A glycine, with no side chain to screen its backbone, sat where a strand gave way to a loop on the target, a Gar1-like small nucleolar RNP protein from Methanosarcinales. The binder was a 124-residue nanobody, numbered here sequentially rather than by an antibody scheme. All structures and binding effects below were computed, not measured.

Target: MKRLGTVVQVVAQQGLLVRGDNIKPDTSLRDLPRINSVVVDKSVKRIGKVNGVIGPVKSPYITIKVFGDVSGPELKKYLNEKVYVK

Starting binder: QVQLVESGGGLVQAGGSLRLSCAASERISNFAFMGWFRQAPGKEREFVAAIIIRYDFTDYADSVKGRFTISRDNNKNTISLQMNSLKPEDTAVYYCAASKSPYTRWQYDTLAHWGQGTQVTVSS

Here is the predicted structure of the unmutated complex.
Amino acid sequence: MKRLGTVVQVVAQQGLLVRGDNIKPDTSLRDLPRINSVVVDKSVKRIGKVNGVIGPVKSPYITIKVFGDVSGPELKKYLNEKVYVK
Amino acid sequence: QVQLVESGGGLVQAGGSLRLSCAASERISNFAFMGWFRQAPGKEREFVAAIIIRYDFTDYADSVKGRFTISRDNNKNTISLQMNSLKPEDTAVYYCAASKSPYTRWQYDTLAHWGQGTQVTVSS
């Protein structure tokens, strides 16, 4: 599993915003997290899918669309937690 | 075609405040990103502040943190920049910019939509 970064925002009905601490400024577009890649927690529990990469080259954010079966309270537990792609 | 129109620029004394507005030709929710950039004479355009629209998250350049606040009004299809404690170094043309792309790394050359800019001049 490859680390995406740390969750900095939880938004009901939208998902998670992740600070991409594993994306270097020289990362090519091809090597960015790909849309629809499955996002998991440290226990390999499925959370959602990558929806995009937005922000400055030096400090990009990864947007995550959460699966419908992840409740709001469950989602809030991810704040400040690390998330990964399989 | 997306149109962005800035307003609220002007001349202000150091320590003063201004509020800039940017009106979009369509709903704010259609964008992934909206934000403010500025360019002083003889300098490169630089990032000031942004909203990641669908994630309700704001980010700021270090030089303006604590002094500037970006906000949005979905009913008016606008974003605003409240600029407090203005310094002569804040003198620049301020541009509104936006993108619909899920891959938006906001270097100046990759943003799809730009306003015409509004002049802010801060006198000592």

At the outset, the binder's CDR3 formed backbone hydrogen bonds with that glycine, Gly55, and with target Val53. CDR2 covered neighbouring strands around target Leu17 and Tyr61. This design was the first baseline.

## Variant 1

Following F33V, R54Y, Y55M and F57P, predicted binding was impaired. Binder Met55 kept most of the tyrosine's packing but lost its hydrogen bond to target Ile64. Binder Pro57 gave up the phenylalanine's contacts with target Val8, Leu17 and Tyr61, which may have outweighed new hydrogen bonds from binder Tyr54.

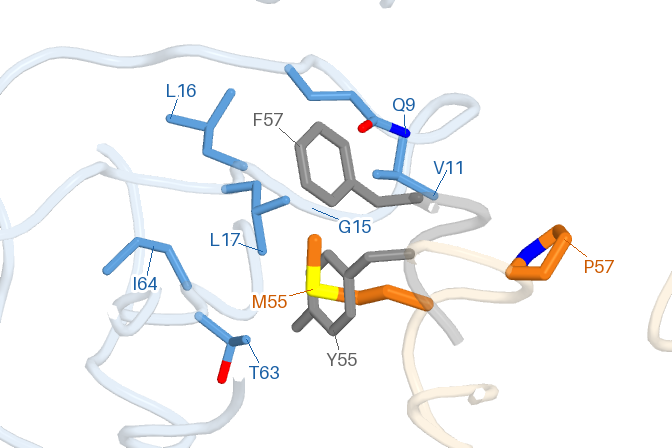
Y55M and F57P near target Gln9, Val11 and Leu17, with old side chains gray, new ones orange and target residues blue. The close-ups each come from a single predicted structure, whose polar contacts are dashed; only those that persist from model to model count as bonds in the text.

## Variant 2

With A32L, Y55H, F57Y and T104Q, the modelled hold on the target loosened greatly. No reliable pose emerged, so contacts could not explain why. The last three mutations all made contact residues more polar, possibly a poor match for this largely nonpolar surface.

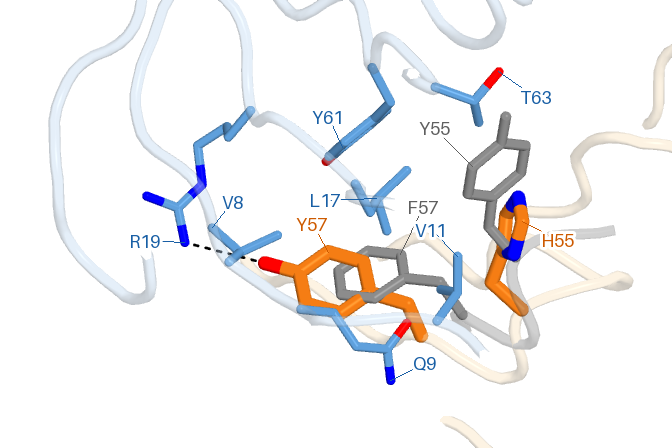
Y55H and F57Y beside target Val11, Leu17 and Tyr61.

## Variant 3

The combination I52Y, Y55W and Y103F was predicted to reduce affinity. The new CDR2 rings both found packing partners. Binder Phe103, however, lacked the tyrosine's hydroxyl and lost the hydrogen bonds to the backbone of target Pro33 and Ile35, a plausible cost.

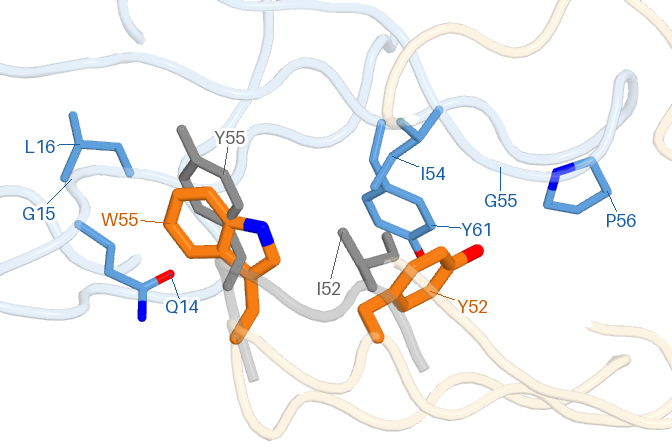
Y55W and I52Y near target Gln14, Leu16, Ile54 and Tyr61.

## Variant 4

Together, Y55F, F57K and T104V were predicted to benefit binding, and this variant became the baseline. Binder Phe55 lost the bond to target Ile64 but still covered Val11, Gly15, Leu16, Leu17 and Thr63, and its backbone bonded to Gln9. Binder Lys57 kept contact with target Leu17 and Tyr61.

Binder Val104 retained the backbone bonds to target Val53 and Gly55 and added packing against Ile54. Valine is shaped like threonine with a methyl replacing the hydroxyl, which should suit a hydrophobic neighbour, although no mutation was tested alone.

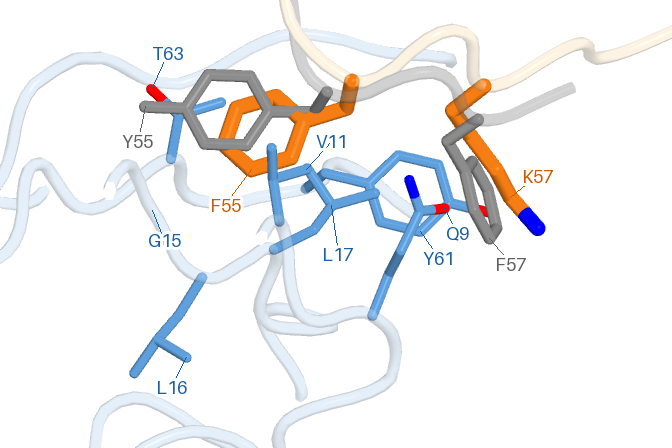
Y55F and F57K against target Gln9, Leu17, Tyr61 and Thr63.

## Variant 5

After F55G, Y103F and V104Y, computed binding was severely impaired, and no dependable pose was found. The mutations removed a well-packed ring, deleted a hydroxyl and added bulk beside the backbone pairing. Any of these could have mattered.

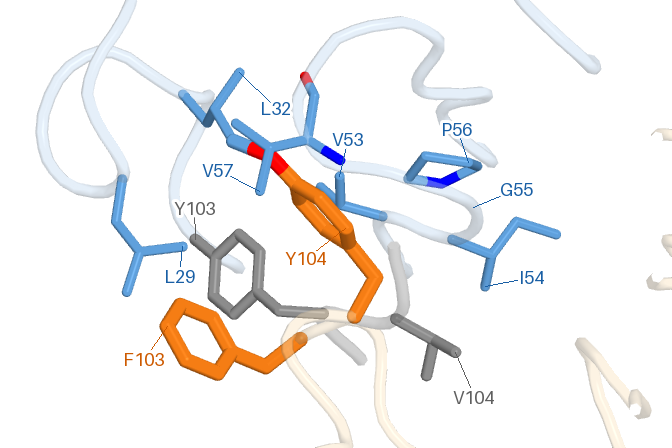
Y103F and V104Y near target Leu32, Val53 and Ile54.

## Variant 6

With D59N, Y103N and Y108R, the predicted hold loosened sharply. The pose shifted, and the binder lost backbone bonds from Pro102 to target Val53 and from Val104 to target Gly55. Binder Asn103 packed only against target Ile35, suggesting that a short polar group could not replace tyrosine's reach.

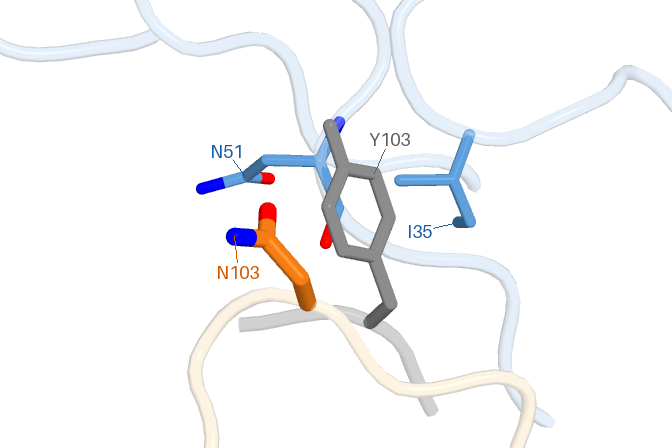
Y103N near target Ile35 and Asn51, with the old binder laid onto the new pose.

## Variant 7

The set P102R, R105N and Q107L was computed to be affinity-reducing. Binder Arg102 gained hydrogen bonds to target Asn51, but the other two mutations gave up bonds to the backbone of target Thr27 and Val57. Binder Trp106 also lost its backbone bond to target Gly55, perhaps loosening that end of CDR3.

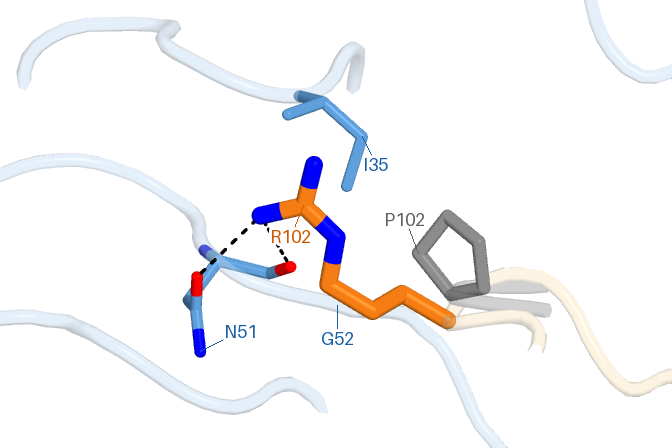
P102R beside target Ile35, Asn51 and Gly52.

## Variant 8

Relative to the baseline, P102R, Y103L and Q107I were predicted to be detrimental. Binder Arg102 again reached target Asn51, but binder Leu103 kept only target Val53 and made no hydrogen bonds. Binder Ile107 had no stable contact, and the bond from binder Trp106 to target Gly55 vanished again.

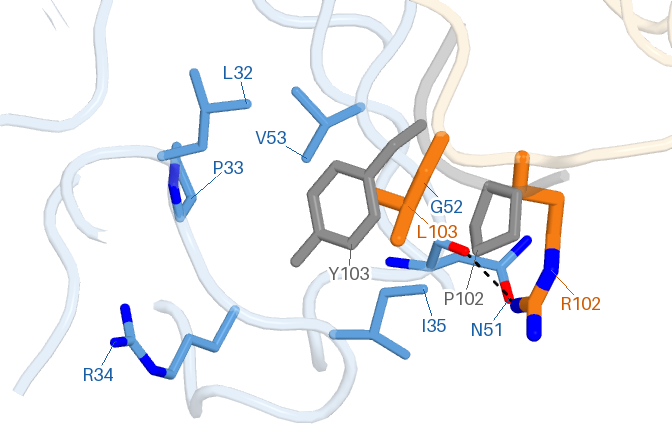
P102R and Y103L near target Pro33, Ile35, Asn51 and Val53.

## Variant 9

Following F55L, P102K and Y103P, modelled binding fell steeply, leaving no trustworthy pose to inspect. Two aromatic contact residues had been replaced at once, and proline may also have constrained the backbone at binder position 103.

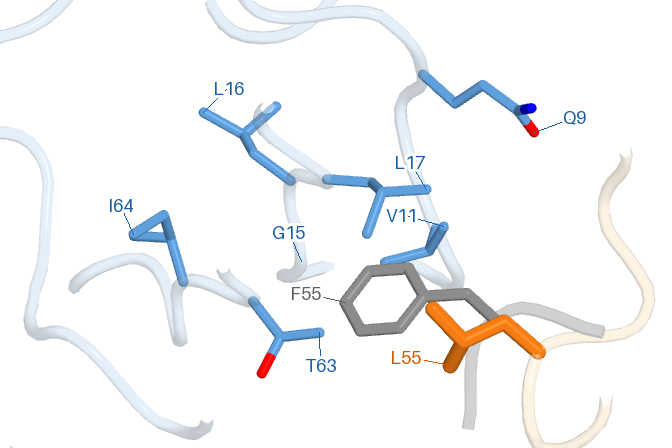
F55L near target Val11, Leu17 and Thr63.

## Variant 10

With F55W, K57E and R105S, the computed hold loosened. Binder Trp55 extended to target Gln14, and binder Glu57 bonded to target Gln9. In CDR3, Ser105 lacked the arginine's bond to target Thr27, Pro102 left target Ile35, and Tyr103 lost its bond to target Pro33. Extra CDR2 contacts apparently did not compensate.

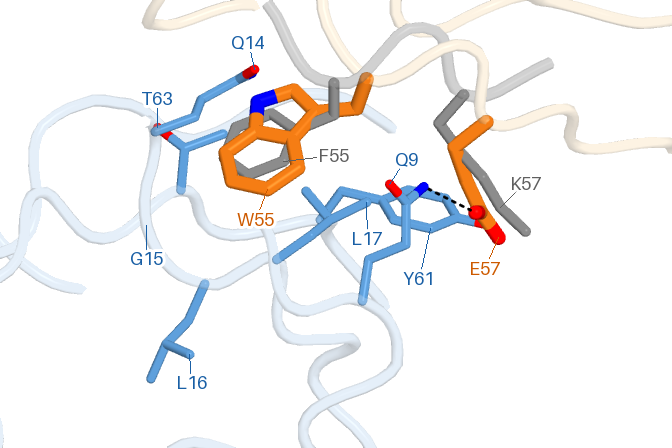
F55W and K57E beside target Gln9, Gln14 and Tyr61.

## Variant 11

The trio A32S, F33A and R105S was predicted to enhance affinity and was carried forward as the baseline. Binder Ser32 and Ala33 only grazed target Ile54, and binder Ser105 again gave up the bond to target Thr27. Binder Trp106 gained packing on target Ile54, while two contacts with target Val57 disappeared. Smaller side chains may have let CDR3 settle, but the contacts did not clearly explain the gain.

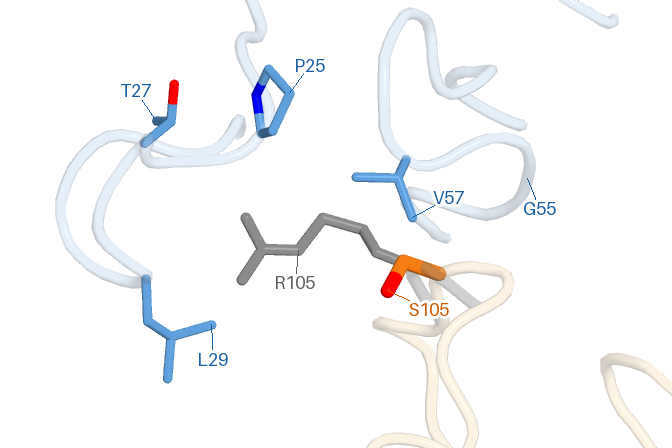
R105S near target Thr27, Gly55 and Val57.

## Variant 12

Combined, I52Y, Y103A and S105G were predicted to be strongly detrimental, and no pose was credible. Alanine removed the binder ring that had rested against target Leu29, Leu32, Ile35 and Val53, while glycine may have made CDR3 floppier.

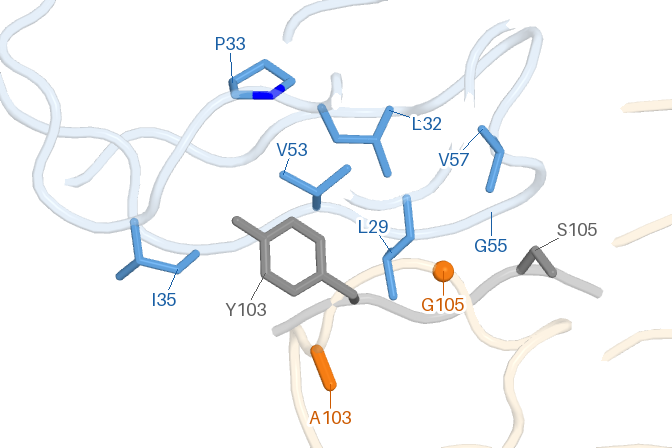
Y103A and S105G near target Leu32, Ile35 and Val57.

## Variant 13

After I52F, F55W, Y103A and S105N, predicted binding was greatly impaired, again without a reliable pose. As in variant 12, a ring at binder position 52 accompanied the loss of Tyr103, so their effects could not be separated.

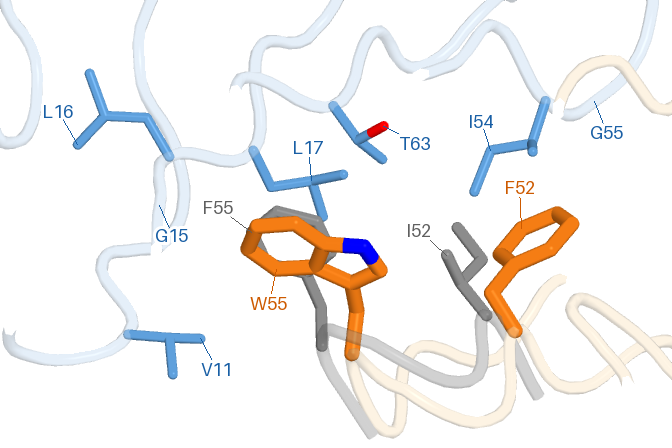
F55W and I52F near target Val11, Leu17 and Ile54.

## Variant 14

With S101A, P102R, T110S and L111F, the modelled hold tightened, giving a new baseline. Binder Arg102 kept the proline's packing on target Ile35 and backbone bond to Val53. The other three positions made no lasting target contact before or after, so the contacts left the gain unexplained; an effect on loop shape was possible. P102R had also appeared in two weaker variants, so its own contribution remained unclear.

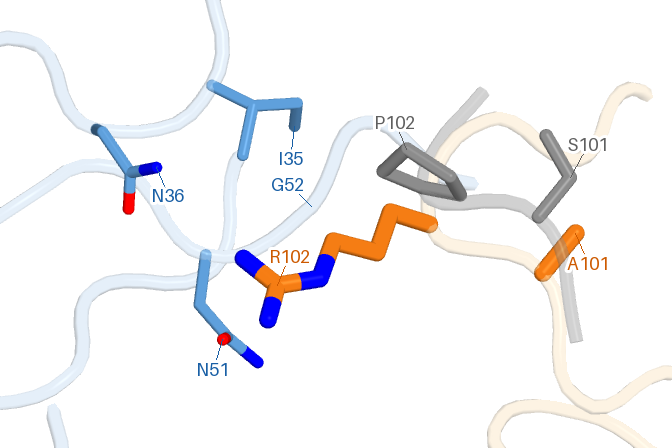
P102R and S101A near target Ile35 and Asn51.

## Variant 15

The set D59L, Y103V and W106Y was computed to reduce affinity greatly. Binder Val103 still touched target Ile35 but lost both hydrogen bonds and its contact with target Val53. Binder Tyr106 kept the tryptophan's packing partners without the backbone bond to target Gly55. New packing of binder Leu59 on target Tyr61 evidently fell short.

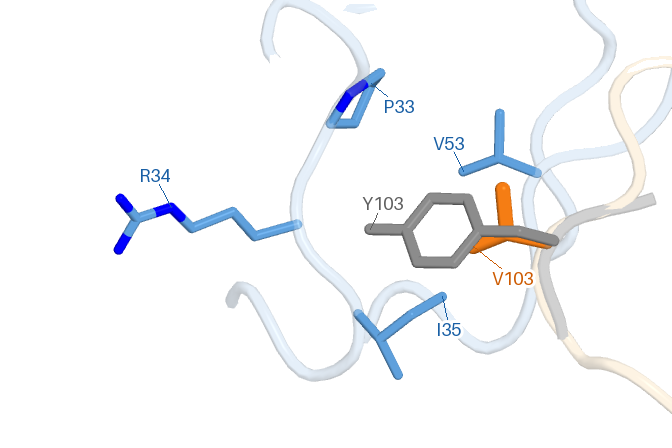
Y103V beside target Pro33, Ile35 and Val53.

## Variant 16

Against the baseline, I52M, R54L and W106F were expected to harm binding. Yet binder Met52 added target Leu17, binder Leu54 packed on target Gln14, and binder Phe106 kept all the tryptophan's partners. The contacts did not explain the decline, though a smaller ring may have buried less surface.

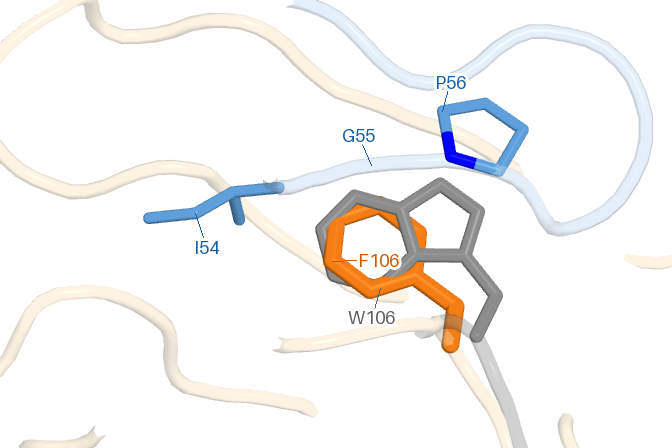
W106F against target Ile54, Gly55 and Pro56.

## Variant 17

Following I52M, K57N, W106F and Q107I, modelled binding was heavily impaired. Binder Met52 and Phe106 behaved as in variant 16, but binder Asn57 lost target Tyr61 and binder Ile107 only brushed target Val57. The steeper fall hinted that the longer lysine and glutamine were useful at these edges.

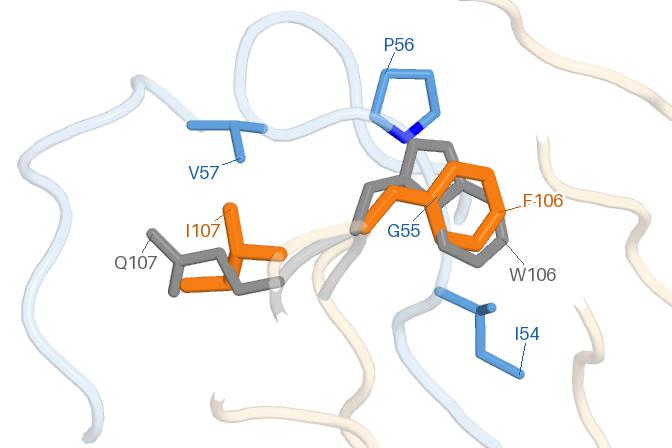
W106F and Q107I near target Ile54, Pro56 and Val57.

## Variant 18

With S32E, F55Y, V104W and S105N, the predicted hold loosened greatly. Binder Tyr55 bonded to the backbone of target Leu16 but left Gly15. Binder Trp104 kept the valine's contacts, while binder Trp106 lost target Ile54. Crowding around that isoleucine, or the nearby charge of binder Glu32, may have contributed, though the contact changes were small for such a drop.

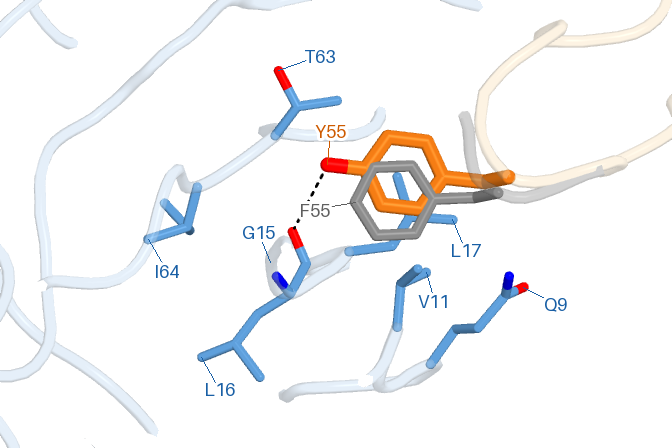
F55Y beside target Gly15, Leu16 and Thr63.

## What the predictions favored

Variant 14 was the best design overall, combining its mutations with those of variants 4 and 11. Its interface was confidently modelled, and its predicted binding was far better than that of the start.

Final binder: QVQLVESGGGLVQAGGSLRLSCAASERISNFSAMGWFRQAPGKEREFVAAIIIRFDKTDYADSVKGRFTISRDNNKNTISLQMNSLKPEDTAVYYCAASKARYVSWQYDSFAHWGQGTQVTVSS

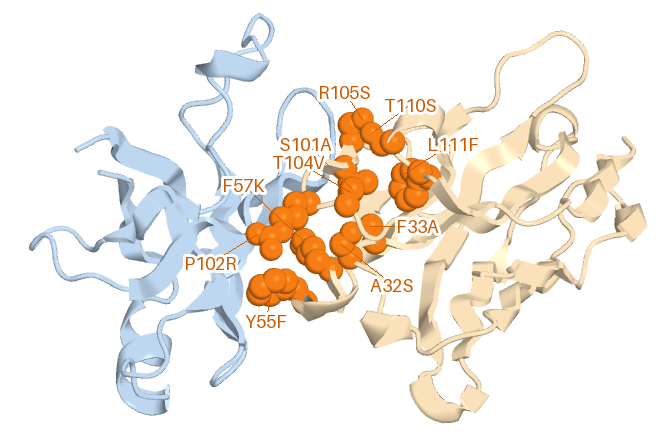
The whole final complex, with the target pale blue, the binder pale orange and side chains that differ from the start as orange spheres.

The predictions favored a CDR3 whose positions 102, 104 and 106 paired backbone to backbone with target Val53 and Gly55. They preferred a compact hydrophobic residue at binder 104 and tryptophan at 106, both against target Ile54. Binder Tyr103 supplied a ring for target Ile35 and Val53 and a hydroxyl for the backbone of Pro33 and Ile35. Every variant that replaced it fared worse, although it was never mutated alone.

In CDR2, the favored residues were Phe55 over target Val11, Leu17 and Thr63, Ile52 against target Ile54 and Tyr61, and a long side chain at 57 reaching target Leu17 and Tyr61. At the margin, binder Gln107 covered target Val57, and small residues sufficed at binder 32, 33 and 105.

The predictions argued against replacing binder Tyr103, shrinking Trp106, putting rings at 52 or 104, or trading the backbone pairing for extra peripheral contacts.